Researcher: The target is a DUF3211 domain-containing protein from Sulfolobaceae: MMVEEELLKPGEAQLKEMQPYIFDLIDQLNSILVQNEDLLTQNGLARRISVTLSIMTLHRYNPDIFMKEVWDDVLQILEELKKIPQVANQLNDLLADIEKLNELKKQSGI

The starting design is a 68-residue minibinder: SLSAVDARFMKKLVRFLRRNRDKFYSFPPAFQFLFYRILALADASGGELTDELVAVLERFFRLRRRAN

Backbone model:
Amino acid sequence: MMVEEELLKPGEAQLKEMQPYIFDLIDQLNSILVQNEDLLTQNGLARRISVTLSIMTLHRYNPDIFMKEVWDDVLQILEELKKIPQVANQLNDLLADIEKLNELKKQSGI
Amino acid sequence: SLSAVDARFMKKLVRFLRRNRDKFYSFPPAFQFLFYRILALADASGGELTDELVAVLERFFRLRRRAN
Repeated sequence: MMVEEELLKPGEAQLKEMQPYIFDLIDQLNSILVQNEDLLTQNGLARRISVTLSIMTLHRYNPDIFMKEVWDDVLQILEELKKIPQVANQLNDLLADIEKLNELKKQSGI
Repeated sequence: SLSAVDARFMKKLVRFLRRNRDKFYSFPPAFQFLFYRILALADASGGELTDELVAVLERFFRLRRRAN
């Protein structure tokens, strides 16, 4: 048997590396929801974010399914959050997670 | 009362729960109870978002917020 890390299929290392960023992304988005709940309710986003967070939580251990089935919803929520000035300055850590996850997604080929 | 957009996302969550029923055992008991209740209500309504189903989904959202 060759060294296990050198025999990993293309993309498997990137998928494994995604997991801590997915966990942090869930935490960051939930914090934004809790801290801005009234404003996000007024903007019609609170339920949509709650549903998306619930689906993210269901798939938090499965990065491949997360990227195939949830990622577009996450990106759409980000674009809506950027439109709200009172929230836009709170997005730095969320954006950092999204940037890293996009990089890993590209490298994984999924 | 429930918007078409909200209904679409809630139905998406119900679909995801149904597809992931075999993973419910890994969640704390309070979450497991709500997941099974959501699926039972959705099955009874043929997929329609009755007031009772929406109420249980809202209870799940509140529980998730507190767990974080």

How does it sit?

Modeller: The structures and binding changes all come from computation, with no measurement to confirm them. Binder helix 1 lays F9, L13 and F16 along the target helix bearing V51, S54 and I55. Helix 3 meets the same helix and reaches target N30. Binder D6 and E58 form salt bridges with target R47, K12 with target D73, and R65 with target E37.

Researcher: What does F9W/Y25G/F35L do?

Modeller: F9 rests against target R48, V51 and D73, while Y25 and F35 lack steady contacts. Predicted binding is greatly improved, and this candidate becomes the parent, the base for further mutations. W9 keeps those partners and L35 reaches target L58. Either may improve packing, but the three effects cannot be separated.

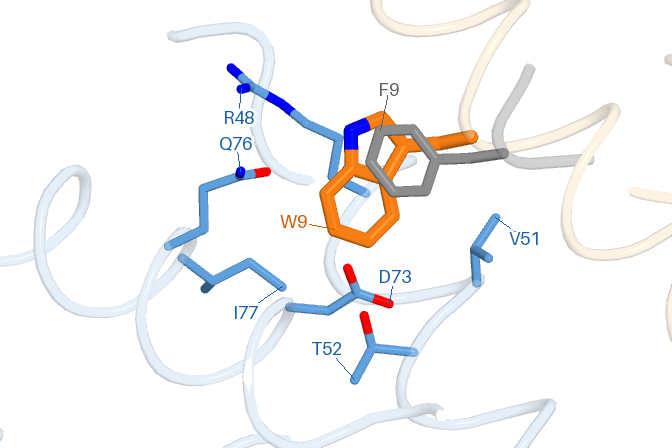
F9W, with the old side chain gray, the new one orange, and target residues including R48, V51 and D73 blue. Dashes in these pictures mark polar contacts in a single prediction; the text goes by what most predictions agree on, which may be fewer bonds.

Researcher: And V5Y/K12N/F16G?

Modeller: V5 touches target R48, K12 meets I55, E69 and D73, and F16 covers I55, L58 and H59. The candidate scores far below the parent. It has no reliable placement, possibly because a salt bridge and an aromatic ring go together.

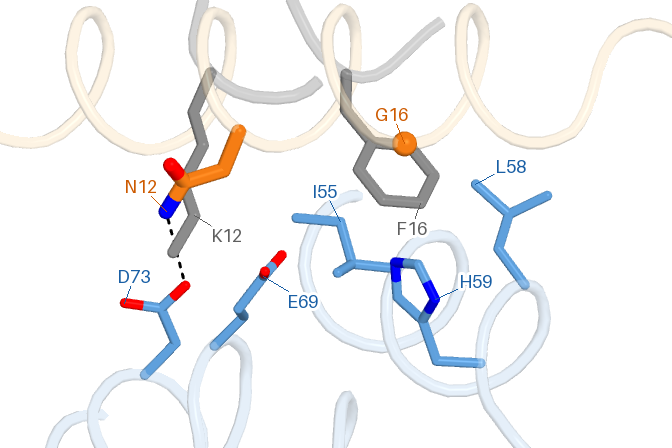
K12N and F16G beside target I55, L58, H59 and D73.

Researcher: What about L13F?

Modeller: L13 lies against target V51 and S54. The mutation is computed to be strongly favorable and is kept. F13 adds target I55, suggesting that the ring fills this largely nonpolar patch more fully.

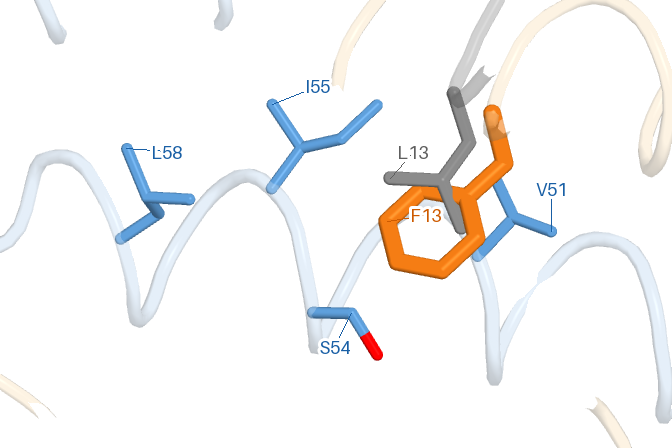
L13F beside target V51, S54 and I55.

Researcher: How does W9Q fare?

Modeller: W9 now contacts target R48 and V51. Predicted binding is sharply reduced. Glutamine retains only R48, and its polar amide probably covers V51 poorly.

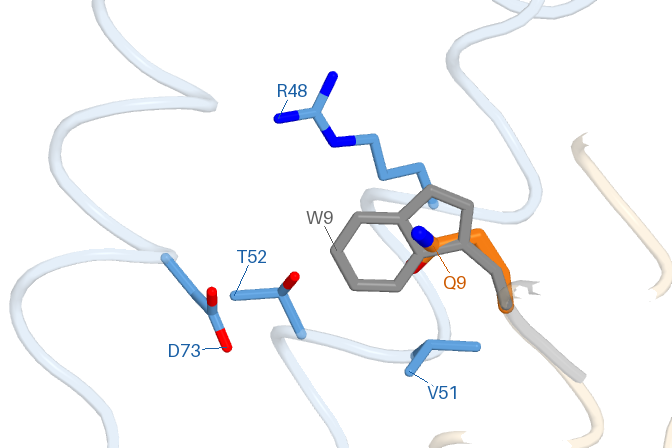
W9Q near target R48 and V51.

Researcher: And W9V?

Modeller: Replacing that same tryptophan, it scores below the parent. Valine holds target V51 but seems too short to reach R48.

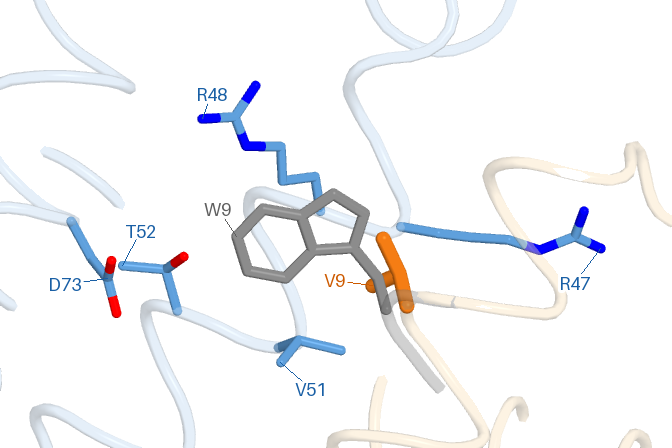
W9V near target R48 and V51.

Researcher: What happens with D6Y/W9Y/F27V?

Modeller: D6 pairs with target R47, W9 covers R48 and V51, and F27 touches T57 and L58. The combination is computed to be very unfavorable. No dependable pose emerges, so the cause cannot be traced to one mutation.

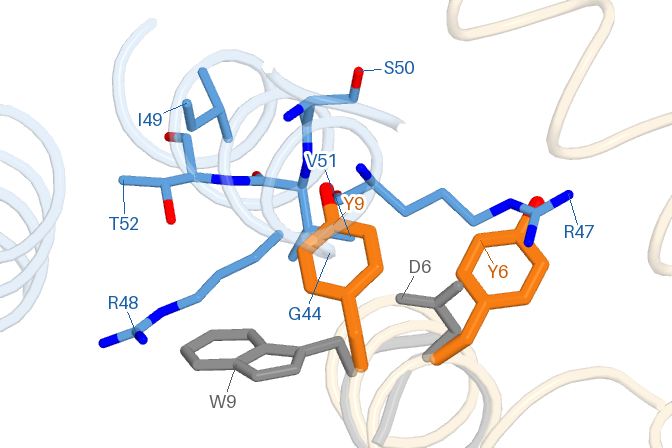
W9Y and D6Y overlaid on the parent's pose, near target R47, R48 and V51.

Researcher: And with F13Y/F16D/F60E?

Modeller: F13 and F16 span the target from V51 to H59, while F60 grazes S54. Predicted binding is heavily reduced. The placement is uncertain, but two new acids plausibly suit this hydrophobic stretch badly.

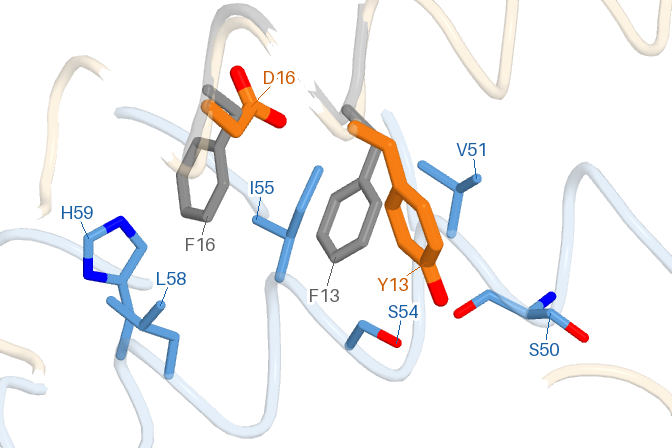
F13Y and F16D overlaid on the parent's pose, near target V51, I55 and L58.

Researcher: What does F16V do?

Modeller: F16 sits on target I55, L58 and H59. This candidate scores below the parent. Valine retains only I55, so lost coverage is the likely cost.

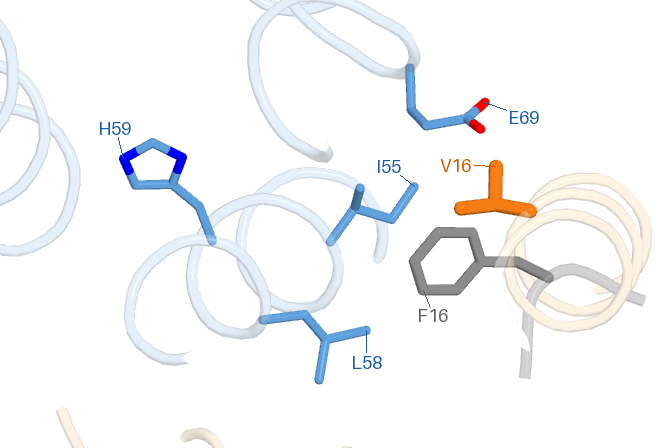
F16V beside target I55, L58 and H59.

Researcher: How about F24Q/F27S/F61L?

Modeller: F24 and F27 both touch target L58, F27 also meets T57, and F61 lies on S50 and V51. The set is computed to be strongly unfavorable. Its pose is unresolved, and removing three rings may weaken both the interface and the binder's fold.

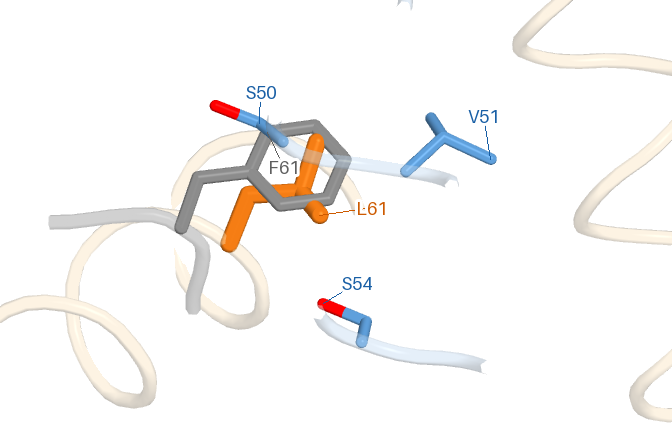
F61L beside target S50, V51 and S54.

Researcher: And S26N?

Modeller: The backbone of S26 hydrogen-bonds to target R60. Predicted binding is essentially unchanged, so serine stays. Asparagine keeps that bond, adds one to the target's L58 backbone and touches Y61, without evident benefit.

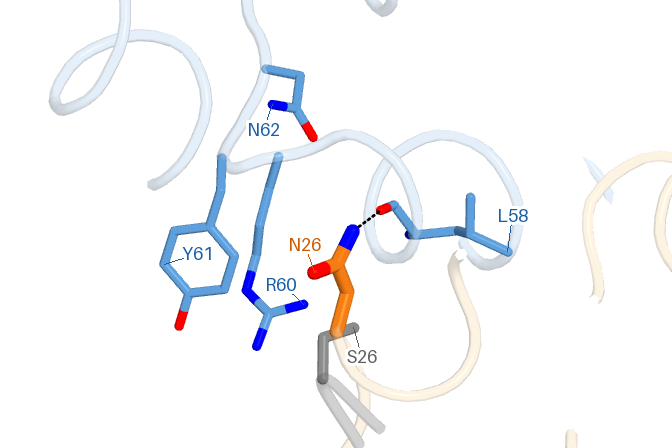
S26N near target L58, R60 and Y61.

Researcher: What of W9L?

Modeller: W9 still lies against target R48 and V51. Leucine scores far below it, despite touching both. The broad indole probably supplies packing that smaller side chains cannot, though the contacts do not explain why leucine fares worse than valine.

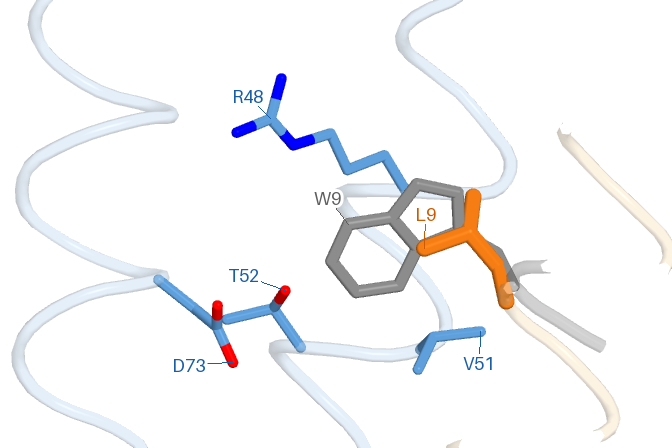
W9L near target R48 and V51.

Researcher: What does R64V do?

Modeller: R64 hydrogen-bonds to target N30 and T57 and leans on L53 and S54. Predicted binding is improved, making this the parent. Valine gives up the bonds but keeps the packing, and binder F13 and F31 gain contact with target L58. Perhaps arginine's bonds did not repay the cost of confining a long, charged side chain.

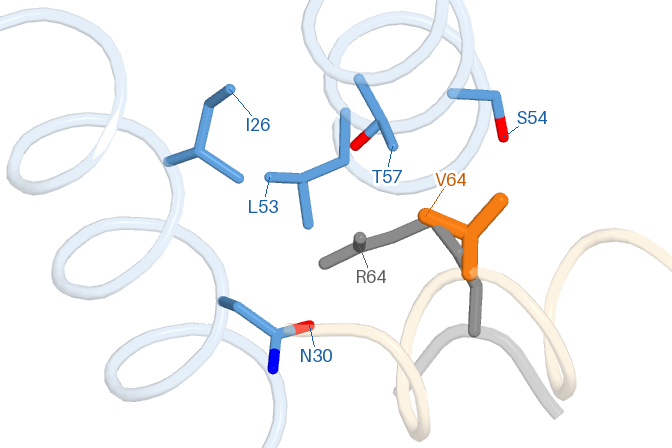
R64V among target N30, L53, S54 and T57.

Researcher: How does F16V fare on this parent?

Modeller: F16 again covers target I55, L58 and H59. This time predicted binding is about unchanged, and F16 is retained. Valine touches target I55 and E69. The ring's value apparently depends on the surrounding interface.

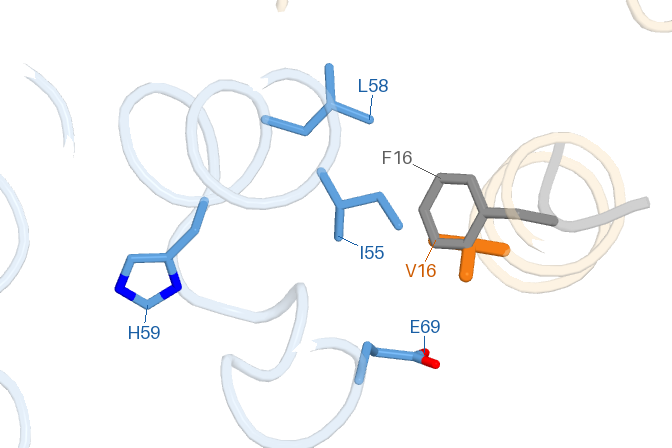
F16V beside target I55, L58, H59 and E69.

Researcher: And M10L/R19E/F27L?

Modeller: M10 touches target R47, R19 has no stable partner, and F27 meets target L58. The candidate scores about level with the parent and is set aside. L10 grazes target V51, E19 stays unpaired, and L27 reaches target L58, Y61 and I65. Gains and losses may cancel.

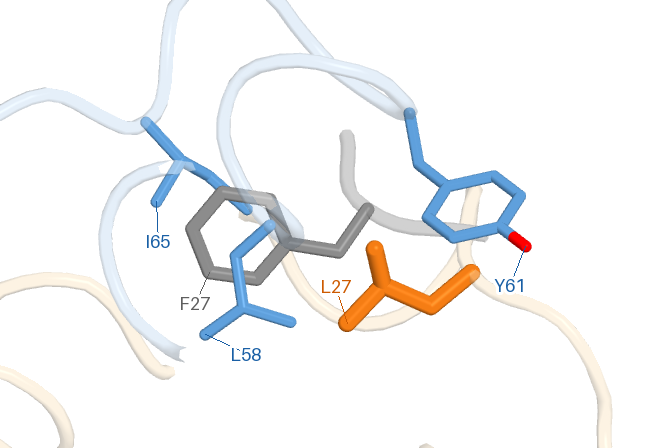
F27L near target L58, Y61 and I65.

Researcher: What about F61S?

Modeller: F61 rests on target S50 and V51. The mutation is computed to be unfavorable. Serine hydrogen-bonds to S50, which probably cannot make up for uncovering V51.

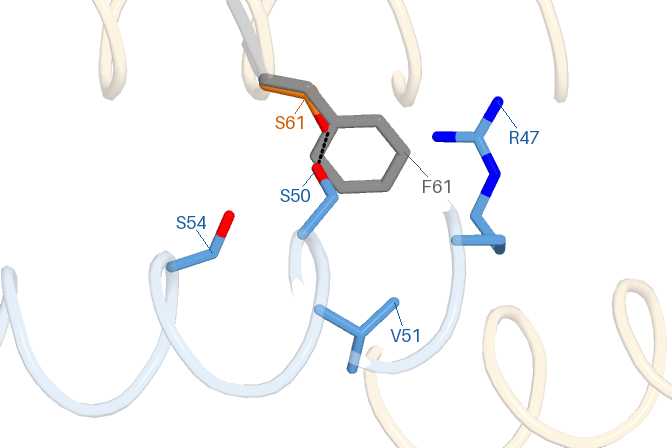
F61S beside target S50 and V51.

Researcher: And V5D?

Modeller: V5 only brushes target G44. Predicted binding is effectively unchanged, and the parent stands. Aspartate finds no lasting partner, consistent with a peripheral position.

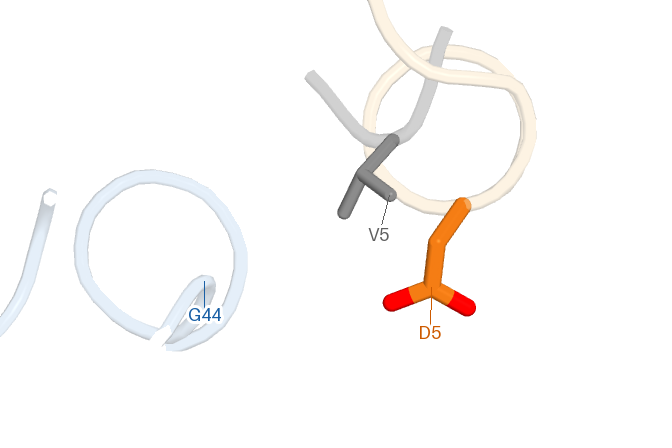
V5D near target G44.

Researcher: What happens with N68L?

Modeller: N68, at the binder's C-terminus, touches target I26 and N30 and hydrogen-bonds to T57. Predicted binding is greatly reduced. Leucine keeps the packing but cannot form the bond, which suggests that the amide matters.

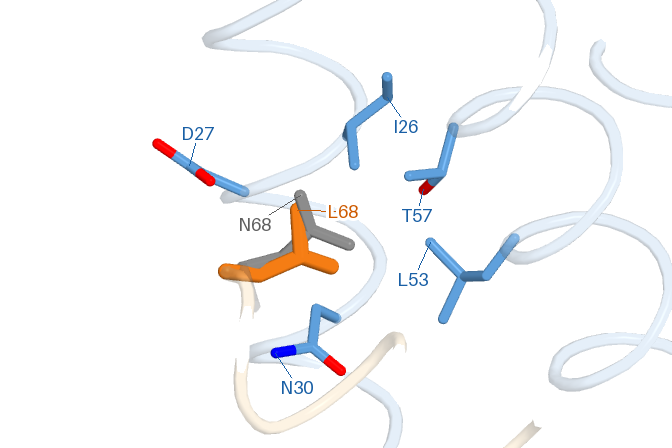
N68L among target I26, N30 and T57.

Researcher: How about E58D?

Modeller: Binder E58 forms a salt bridge with target R47. The candidate scores above the parent and replaces it. Aspartate makes the same bridge, so the contacts leave the gain unexplained, though a shorter side chain may cost less to hold still.

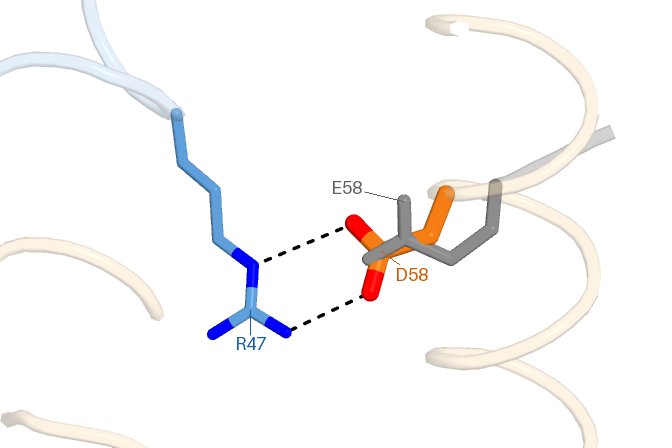
E58D beside target R47.

Researcher: And F60L?

Modeller: Binder F60 lies against target S54. Predicted binding is reduced. Leucine makes no persistent target contact, probably for lack of reach.

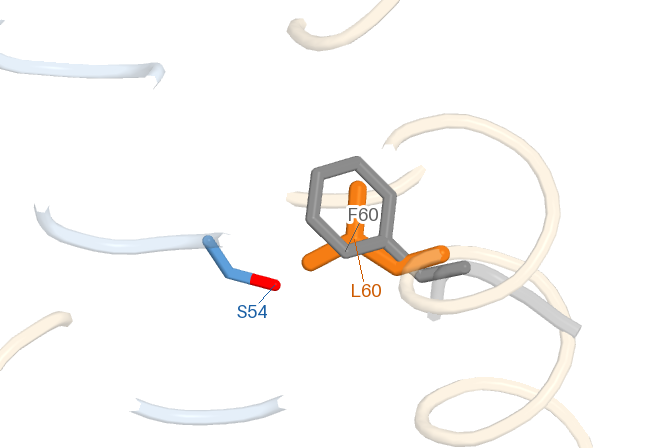
F60L near target S54.

Researcher: Which design ranks highest overall?

Modeller: The one carrying F9W/L13F/Y25G/F35L/E58D/R64V, which scores far above the start and has a confidently predicted interface: SLSAVDARWMKKFVRFLRRNRDKFGSFPPAFQFLLYRILALADASGGELTDELVAVLDRFFRLVRRAN

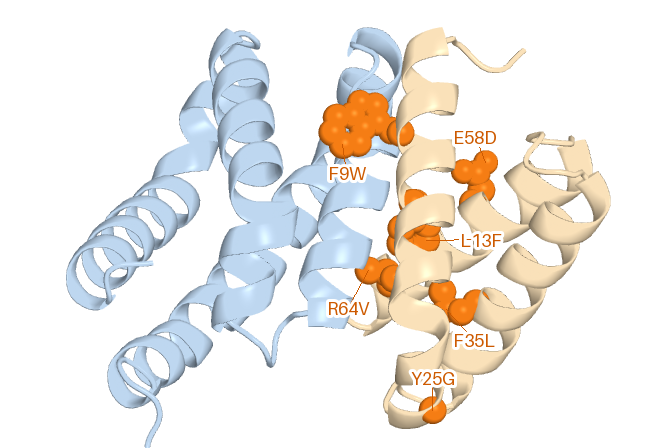
The final complex, with the target pale blue, the binder pale orange and side chains that differ from the start as orange spheres.

Researcher: What does this target want from a binder?

Modeller: The predictions favor broad hydrophobic coverage of target V51, S54, I55 and L58. On the binder, that means tryptophan at 9 and phenylalanine at 13, 60 and 61, with F27, F31 and L35 gathered around target L58. Phenylalanine is the safer choice at 16, although valine is tolerated alongside V64. At 64, compact valine is preferred to arginine.

Around that core they favor specific polar partners: binder D6 and D58 for target R47, K12 for target D73, R65 for target E37, and N68 for target T57. Of these positions, only 58 and 68 are varied alone. The predictions argue against shrinking W9, stripping several aromatic rings together or replacing the N68 amide with leucine. An added hydrogen bond is no assurance of better predicted binding, especially when it costs packing.